The target was 3-dehydroquinate dehydratase from a Hydrogenedentes bacterium.

Target sequence: MIHIGQIALDGSPRIAVPFRDGNDPASIARAVELGMHIAELRIDQFANRGADHVLDEIAKFKGIPVLATIRSAAEGGNWADNDEIRFDLYKRILPHVDAVDIELSSKAIVSDVVSAAHAHGKPVVLSFHDFAKTPPLDALNAIARDARDAGADIAKVAAMCHSQDDVRALTRFTLDNAEEGVVVVGMGPIGVATRVLFPALGSLFTFAAYGEGTAPGQLQLEQMAEIFAEIYPN

Starting nanobody, numbered sequentially along the chain: QVQLVESGGGLVQAGGSLRLSCAASGIDVKDFDWAWYRQDPGKQRALVARIDTRGSTKYDDSVKGRFTISRDNAKNTVHLQMNSLKPEDTAVYYCNAEADTMLGNYWGQGTQVTVSS

Here is the predicted structure of the unmutated complex.
Amino acid sequence: MIHIGQIALDGSPRIAVPFRDGNDPASIARAVELGMHIAELRIDQFANRGADHVLDEIAKFKGIPVLATIRSAAEGGNWADNDEIRFDLYKRILPHVDAVDIELSSKAIVSDVVSAAHAHGKPVVLSFHDFAKTPPLDALNAIARDARDAGADIAKVAAMCHSQDDVRALTRFTLDNAEEGVVVVGMGPIGVATRVLFPALGSLFTFAAYGEGTAPGQLQLEQMAEIFAEIYPN
Amino acid sequence: QVQLVESGGGLVQAGGSLRLSCAASGIDVKDFDWAWYRQDPGKQRALVARIDTRGSTKYDDSVKGRFTISRDNAKNTVHLQMNSLKPEDTAVYYCNAEADTMLGNYWGQGTQVTVSS
Repeated sequence: MIHIGQIALDGSPRIAVPFRDGNDPASIARAVELGMHIAELRIDQFANRGADHVLDEIAKFKGIPVLATIRSAAEGGNWADNDEIRFDLYKRILPHVDAVDIELSSKAIVSDVVSAAHAHGKPVVLSFHDFAKTPPLDALNAIARDARDAGADIAKVAAMCHSQDDVRALTRFTLDNAEEGVVVVGMGPIGVATRVLFPALGSLFTFAAYGEGTAPGQLQLEQMAEIFAEIYPN
Repeated sequence: QVQLVESGGGLVQAGGSLRLSCAASGIDVKDFDWAWYRQDPGKQRALVARIDTRGSTKYDDSVKGRFTISRDNAKNTVHLQMNSLKPEDTAVYYCNAEADTMLGNYWGQGTQVTVSS
């Protein structure tokens, strides 16, 4: 059973919400009241990425499960700097967070990040993003296998959906890998159903927006929690 | 593989116009929210204009009525039409593509706009 802090990823639908820095503690508390289970800190998107500032921001989430992500620019993040510096930051934050995410494609440090996280008893998300398309099912399954071989506790796949065939491929991928720890997200307006349905298919958590307006393909936390109350009755 | 390239900046007299272009490769313009940001020396990037995947727009108050963001899905480009330019519009302008709730984003390298009085 994978845990992120005090939350067991036990088949109950879990909502992760991404955050930058500069959070008001009252706003964080409101997100929990609205149904957030996991805070994803996108440290690559912080205005100040100095280790002391990052630790101060993490401390605002005390008692809330934290997934820390320092996303590489190659996969849509803001970290374009030296990977040795990125790994040093992972090492500084690991005692204070409940899980970390790193891209399977970050070959220079992925093995080191996995080893460091496991030394702290923390699960690792190894992630893959395709912002242009959904790869075919065989390629998706190979990505998940490669992530597991690299030490992933969770293989995360996010892919841009352009048709219902893409949604069907992600559906089959989720079912094929449900027993081995996956998070699967269909991006874009056509992929929105994946964010609310895939927890039922074995995706361990999903993502909602919190704050400013919603574009097609995005759901606000409150909207997602309302849908979950209807489709996942207690 | 994803690349955003800005063009159309330069030197212009106050009251003049410029049209900035952002050419995208490796992604489809229709799939992303798009924005133009400006950066003044020693400051953080500030939002100028945004257009979402539905075509809904948002503008900074200082540019409303003068600037228009648009996109051309067929050419895979995003534009900022800048009219009635003022010296205070002088900055480096960046185009930005943002994916939804996962906060994935891409930036161009920027284009300088200089407005002389």

All structures and binding effects were computed rather than measured.

The first trial made the CDR3 replacement G104R, and the predicted verdict was strongly unfavorable. Gly104 had lain lightly against the target's Gly76 and Phe131, but with arginine no reliable complex could be modelled. The loop probably had little room there for a long side chain, or needed glycine's backbone freedom. The starting design remained the current lead.

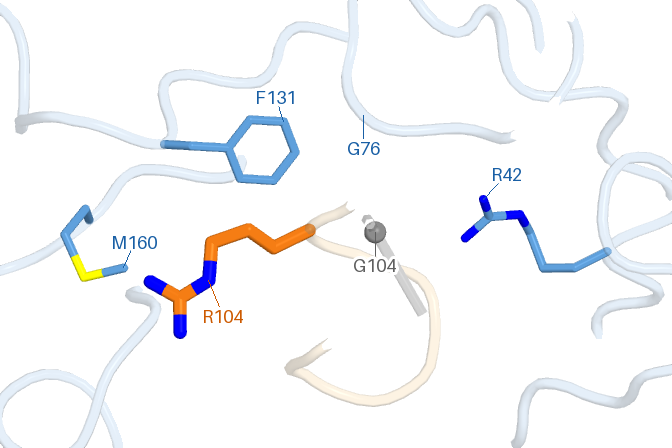
G104R near target Gly76 and Phe131, with the old side chain gray, the new one orange and target residues blue. Here and below, any dashes link polar atoms that lie close in one sampled model; the discussion ignores those that don't recur across predictions.

The Y106F variant looked like a better binder in the prediction and became the current lead. Both rings rested against target Gly76 and Phe131, so the contacts did not explain the gain. Removing the hydroxyl may have made this CDR3 ring easier to bury on a largely nonpolar patch.

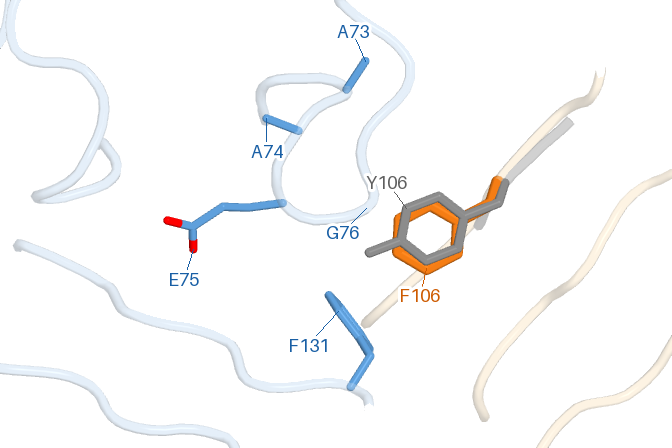
Y106F beside target Gly76 and Phe131.

With D31S/N105Y/F106Y, the binder was predicted to fall far short of the current lead. Asp31 in CDR1 had touched target Met160 and hydrogen-bonded to His162, while Asn105 had paired its backbone with that of target Gly76. The variant gave no trustworthy binding geometry, and the loss could not be assigned to one replacement.

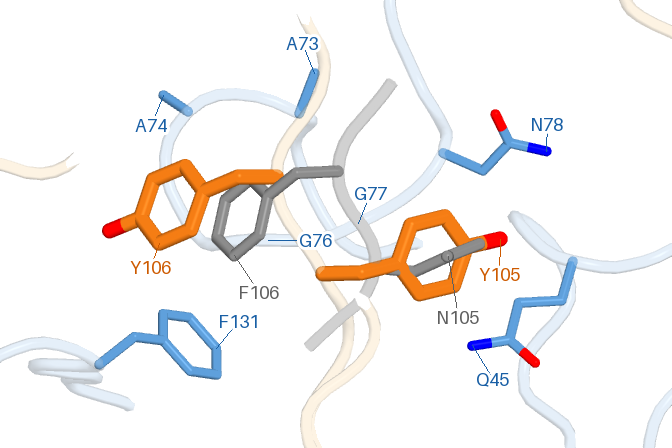
N105Y/F106Y near target Gln45, Gly76 and Phe131.

For F32W, the computed verdict was unfavorable. Tryptophan met target Phe131 and Met160 just as phenylalanine had. Elsewhere, binder Arg54 lost target Pro216 and binder Phe106 reached target Glu75, suggesting that the larger CDR1 ring had shifted how the nanobody sat.

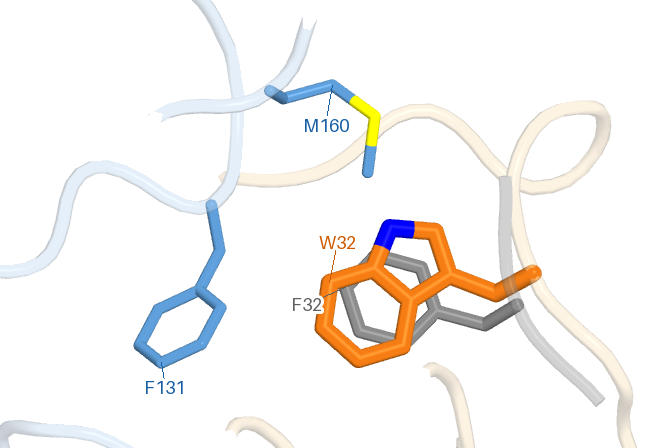
F32W beside target Phe131 and Met160.

The A99V/T101G variant was modelled as a better binder, and both replacements were carried forward. Ala99 had lacked a steady partner, whereas the larger, branched valine reached target Phe131. Glycine gave up Thr101's hydrogen bond to target Arg195, but neighboring Asp100 gained a backbone hydrogen bond to target Gln218. Added nonpolar contact, a more pliable loop or both may have helped.

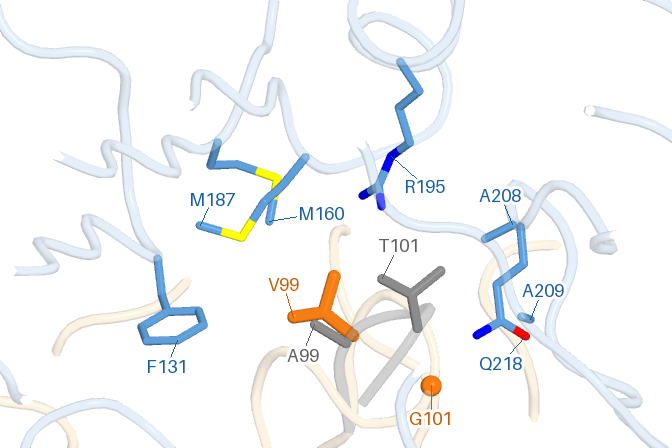
A99V/T101G near target Phe131, Arg195 and Gln218.

Carrying F32W/L103E, the binder was expected to underperform the current lead. Trp32 stayed against target Phe131. Glu103 kept leucine's contact with target Met187 and added a salt bridge to Lys156. However, binder Asp31 lost its packing against target His162, and binder Met102 its backbone hydrogen bond to target Gln45. This trial alone could not separate the replacements.

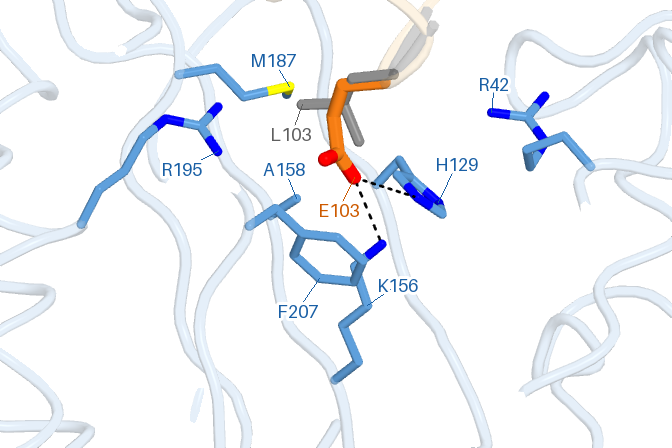
L103E among target Lys156, Met187 and Arg195.

The predicted verdict on the reversal F106Y was unfavorable. Tyrosine retained the ring contacts with target Gly76 and Phe131 and even hydrogen-bonded to the Gly76 backbone. That bond presumably did not repay the cost of taking a polar group out of water.

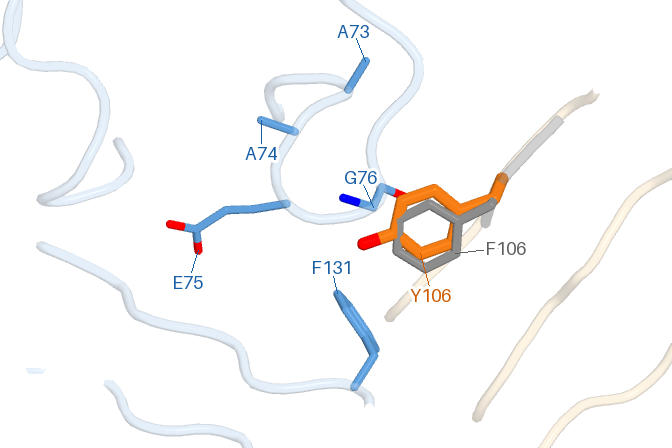
F106Y beside target Gly76 and Phe131.

The F32W/M102G/N105Q variant looked like a worse binder in the model. Met102 had stretched across target Pro18, Phe19, Arg20, Arg42 and Gln45, while glycine kept only a backbone hydrogen bond to Gln45. Trp32 and Gln105 preserved their predecessors' contacts. Vacating the methionine site was a plausible cost, although F32W had already been unfavorable alone.

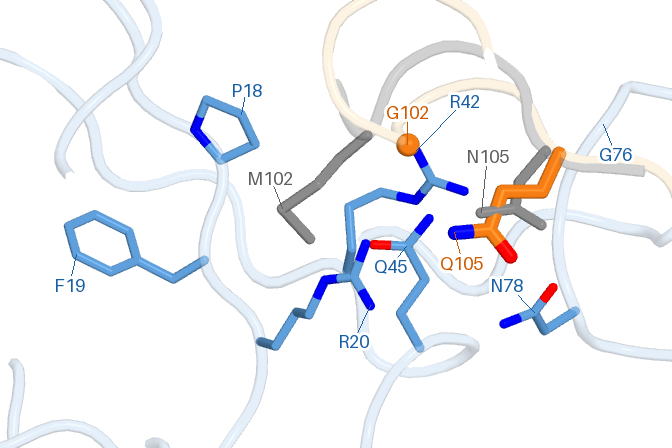
M102G/N105Q near target Pro18, Phe19, Arg42, Gln45 and Gly76.

Assessed with L103E alone, the binder was predicted to perform like the current lead, and the replacement was not kept. Glu103 again bridged to target Lys156 while touching Met187. Binder Asp100 gained target Gly188 and Gly217, but hydrogen bonds from the binder's backbone to target Gln218 and Gln45 disappeared. Gains and losses apparently balanced, which pointed to tryptophan as the liability in F32W/L103E.

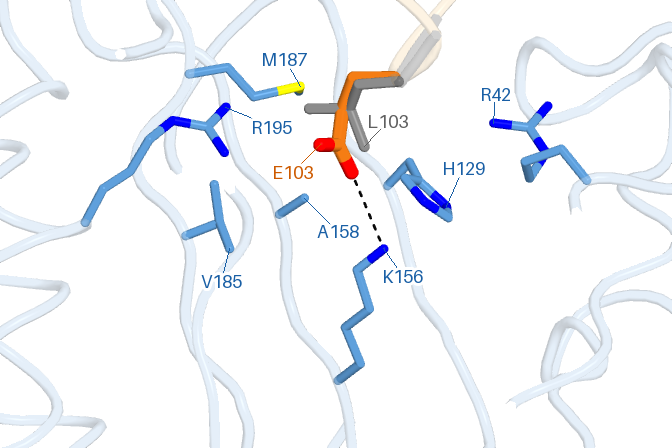
L103E near target Lys156, Val185 and Met187.

For T53I/L103E/N105Q, the computed verdict was favorable, and this design became the current lead. In CDR2, threonine had only grazed target Pro216, whereas isoleucine lay against the nonpolar rings of Pro189 and Pro216. Glu103 now paired with both Lys156 and Arg195 of the target. The longer Gln105 kept the backbone bond to target Gly76 and added a hydrogen bond to Gln45. Since L103E alone had been neutral, the gain seemed to need at least one of its companions.

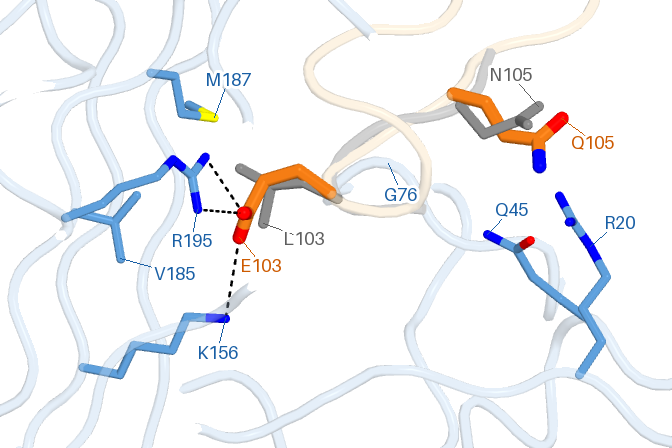
L103E/N105Q with target Gln45, Gly76, Lys156 and Arg195.

With D28N/F32P/E103D, the binder underperformed the current lead in the prediction. Position 28 stayed peripheral, but both Pro32 and binder Ile27 came away from target Phe131. The shorter Asp103 exchanged target Lys156 and Arg195 for Arg42 and sat near the like charge of target Glu40. Either lost packing or repulsion could have contributed.

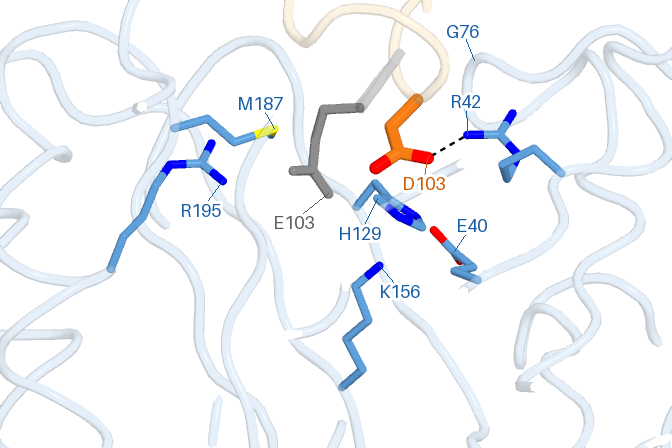
E103D among target Glu40, Arg42, Lys156 and Arg195.

The modelled verdict on R54L/G101A/G104Q was unfavorable. Leu54 and Gln104 made firmer contact than their predecessors with target Pro216 and Phe131, respectively, while Ala101 stayed marginal. Yet binder Asp100 lost target Gly188 and Gly217, and binder Met102 lost target Pro18. Adding side chains at the glycines may have displaced CDR3.

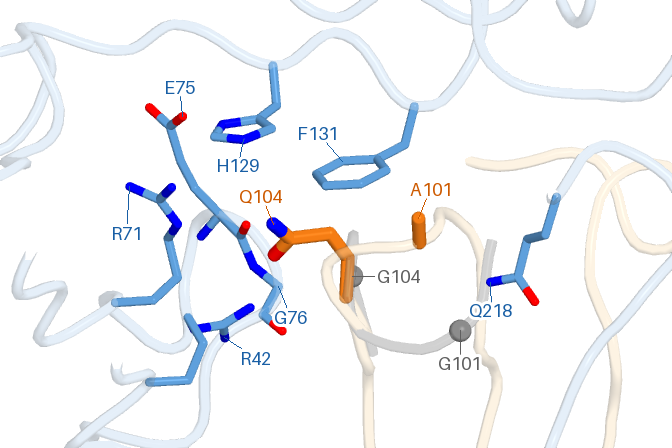
G101A/G104Q near target Gly76, Phe131 and Gln218.

The I53F/E98L/G104S variant was predicted to be a worse binder than the current lead. Phe53 covered the same target prolines as isoleucine, Leu98 reached target Ala215, and Ser104 settled against target Phe131. Binder Asp100 again let go of target Gly188 and Gly217, and binder Asp31 lost packing with target His162. These losses apparently outweighed the new contacts.

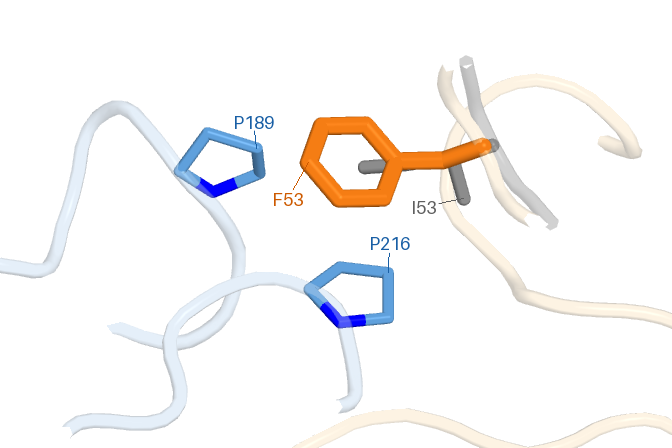
I53F beside target Pro189 and Pro216.

With I53V/D100N/F106Y, the binder was computed to perform far below the current lead. Neutral Asn100 lost aspartate's salt bridge to target Arg195 and its hydrogen bond to the Gly188 backbone, and binder Glu103 parted from target Lys156 and Met187. The missing charge was a likely cause, but the smaller Val53 also lost target Pro189, and F106Y had been unfavorable alone.

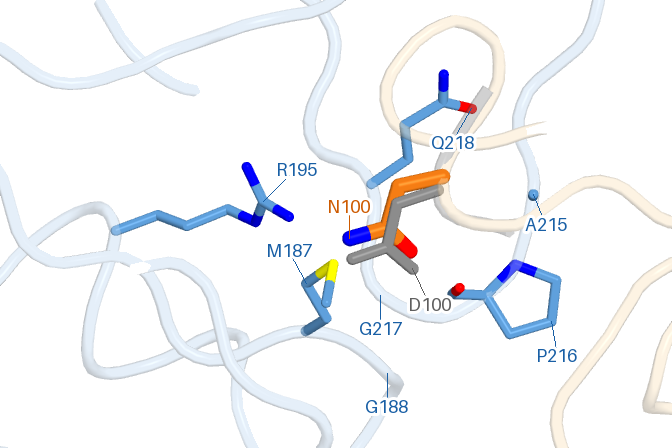
D100N near target Gly188, Arg195 and Gln218.

For I53L/R54K, the predicted verdict was neutral, and the current lead stayed. Leucine covered target Pro189 and Pro216 as isoleucine had. Arg54 had merely brushed target Pro216, and lysine found no lasting partner, so these conservative replacements changed little at the interface.

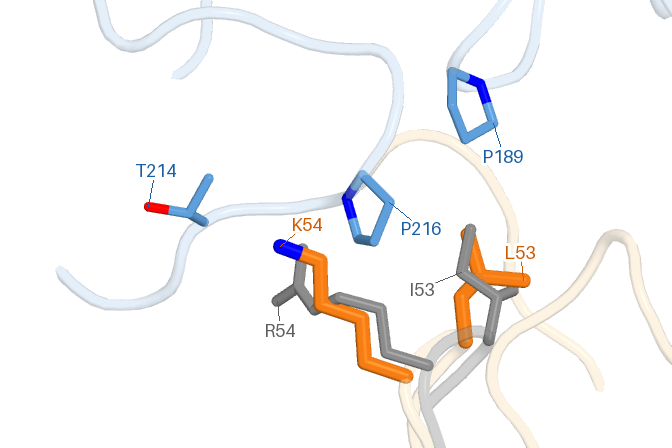
I53L/R54K beside target Pro189 and Pro216.

The I53Y/D100E/G104E variant looked like a far worse binder in the model. Tyr53 kept the proline contacts, and Glu104 formed salt bridges to target Arg42 and Arg71. However, the longer Glu100 held target Arg195 and Gln218 while losing Met187, Gly188 and Gly217, and binder Met102 lost packing with target Pro18, Phe19 and Arg42. New ion pairs seemingly could not compensate for a poorly seated loop.

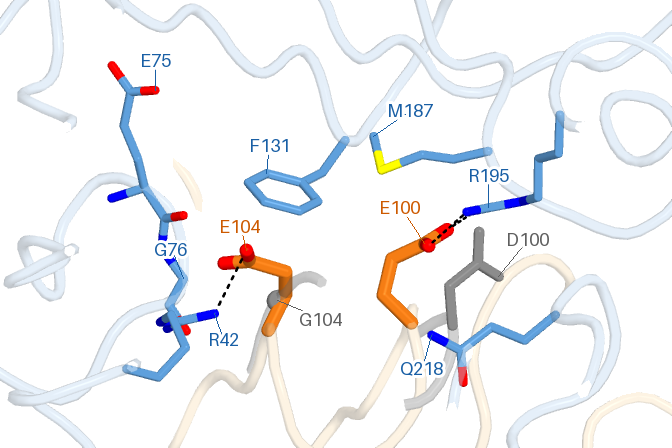
D100E/G104E among target Arg42, Phe131, Arg195 and Gln218.

Carrying F32T/V99Y/E103D, the binder was expected to underperform the current lead. Thr32 lost target Phe131, although Tyr99 touched both that ring and target Met160. Asp103 retained target Arg195 and Met187 but not Lys156, and binder Asp100 slipped from target Met187 and Gln218. No single cause was isolated, though aspartate again appeared too short to do glutamate's job.

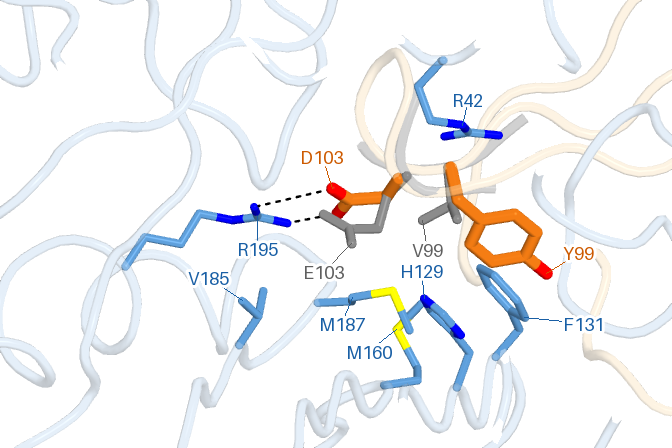
V99Y/E103D near target Phe131, Met160, Met187 and Arg195.

The best design carried T53I/A99V/T101G/L103E/N105Q/Y106F. It was predicted to bind far better than the starting nanobody, through a confidently modelled interface.

Final sequence: QVQLVESGGGLVQAGGSLRLSCAASGIDVKDFDWAWYRQDPGKQRALVARIDIRGSTKYDDSVKGRFTISRDNAKNTVHLQMNSLKPEDTAVYYCNAEVDGMEGQFWGQGTQVTVSS

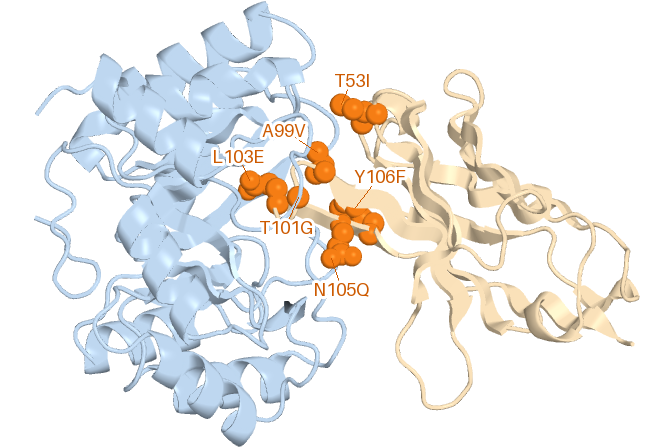
The final complex, with the target pale blue, the binder pale orange and side chains that differ from the start as orange spheres.

The predictions favored a binder whose CDR3 carried most of the interface, with acids of particular lengths. Asp100 engaged target Arg195, Gly188 and Gln218, while Glu103 spanned target Lys156 and Arg195. The long, flexible Met102 covered the target surface around Pro18 and Arg42, and Gln105 hydrogen-bonded to target Gln45 and Gly76. Target Phe131 was best surrounded by nonpolar binder residues, namely Ile27, Phe32, Val99 and Phe106. Isoleucine or leucine at binder position 53 suited target Pro189 and Pro216, and binder Asp31 and Trp107 added hydrogen bonds to target His162 and Asn78, respectively.

The predictions disfavored tryptophan at binder position 32, arginine at 104 and tyrosine at 106, each tested alone. Combined replacements argued less directly for keeping Gly104, Asp100 and Met102, and against shortening Glu103 or removing the Phe32 ring. A new salt bridge or nonpolar contact was generally not enough to improve predicted binding when the binder's Asp100 or Met102 lost its established packing.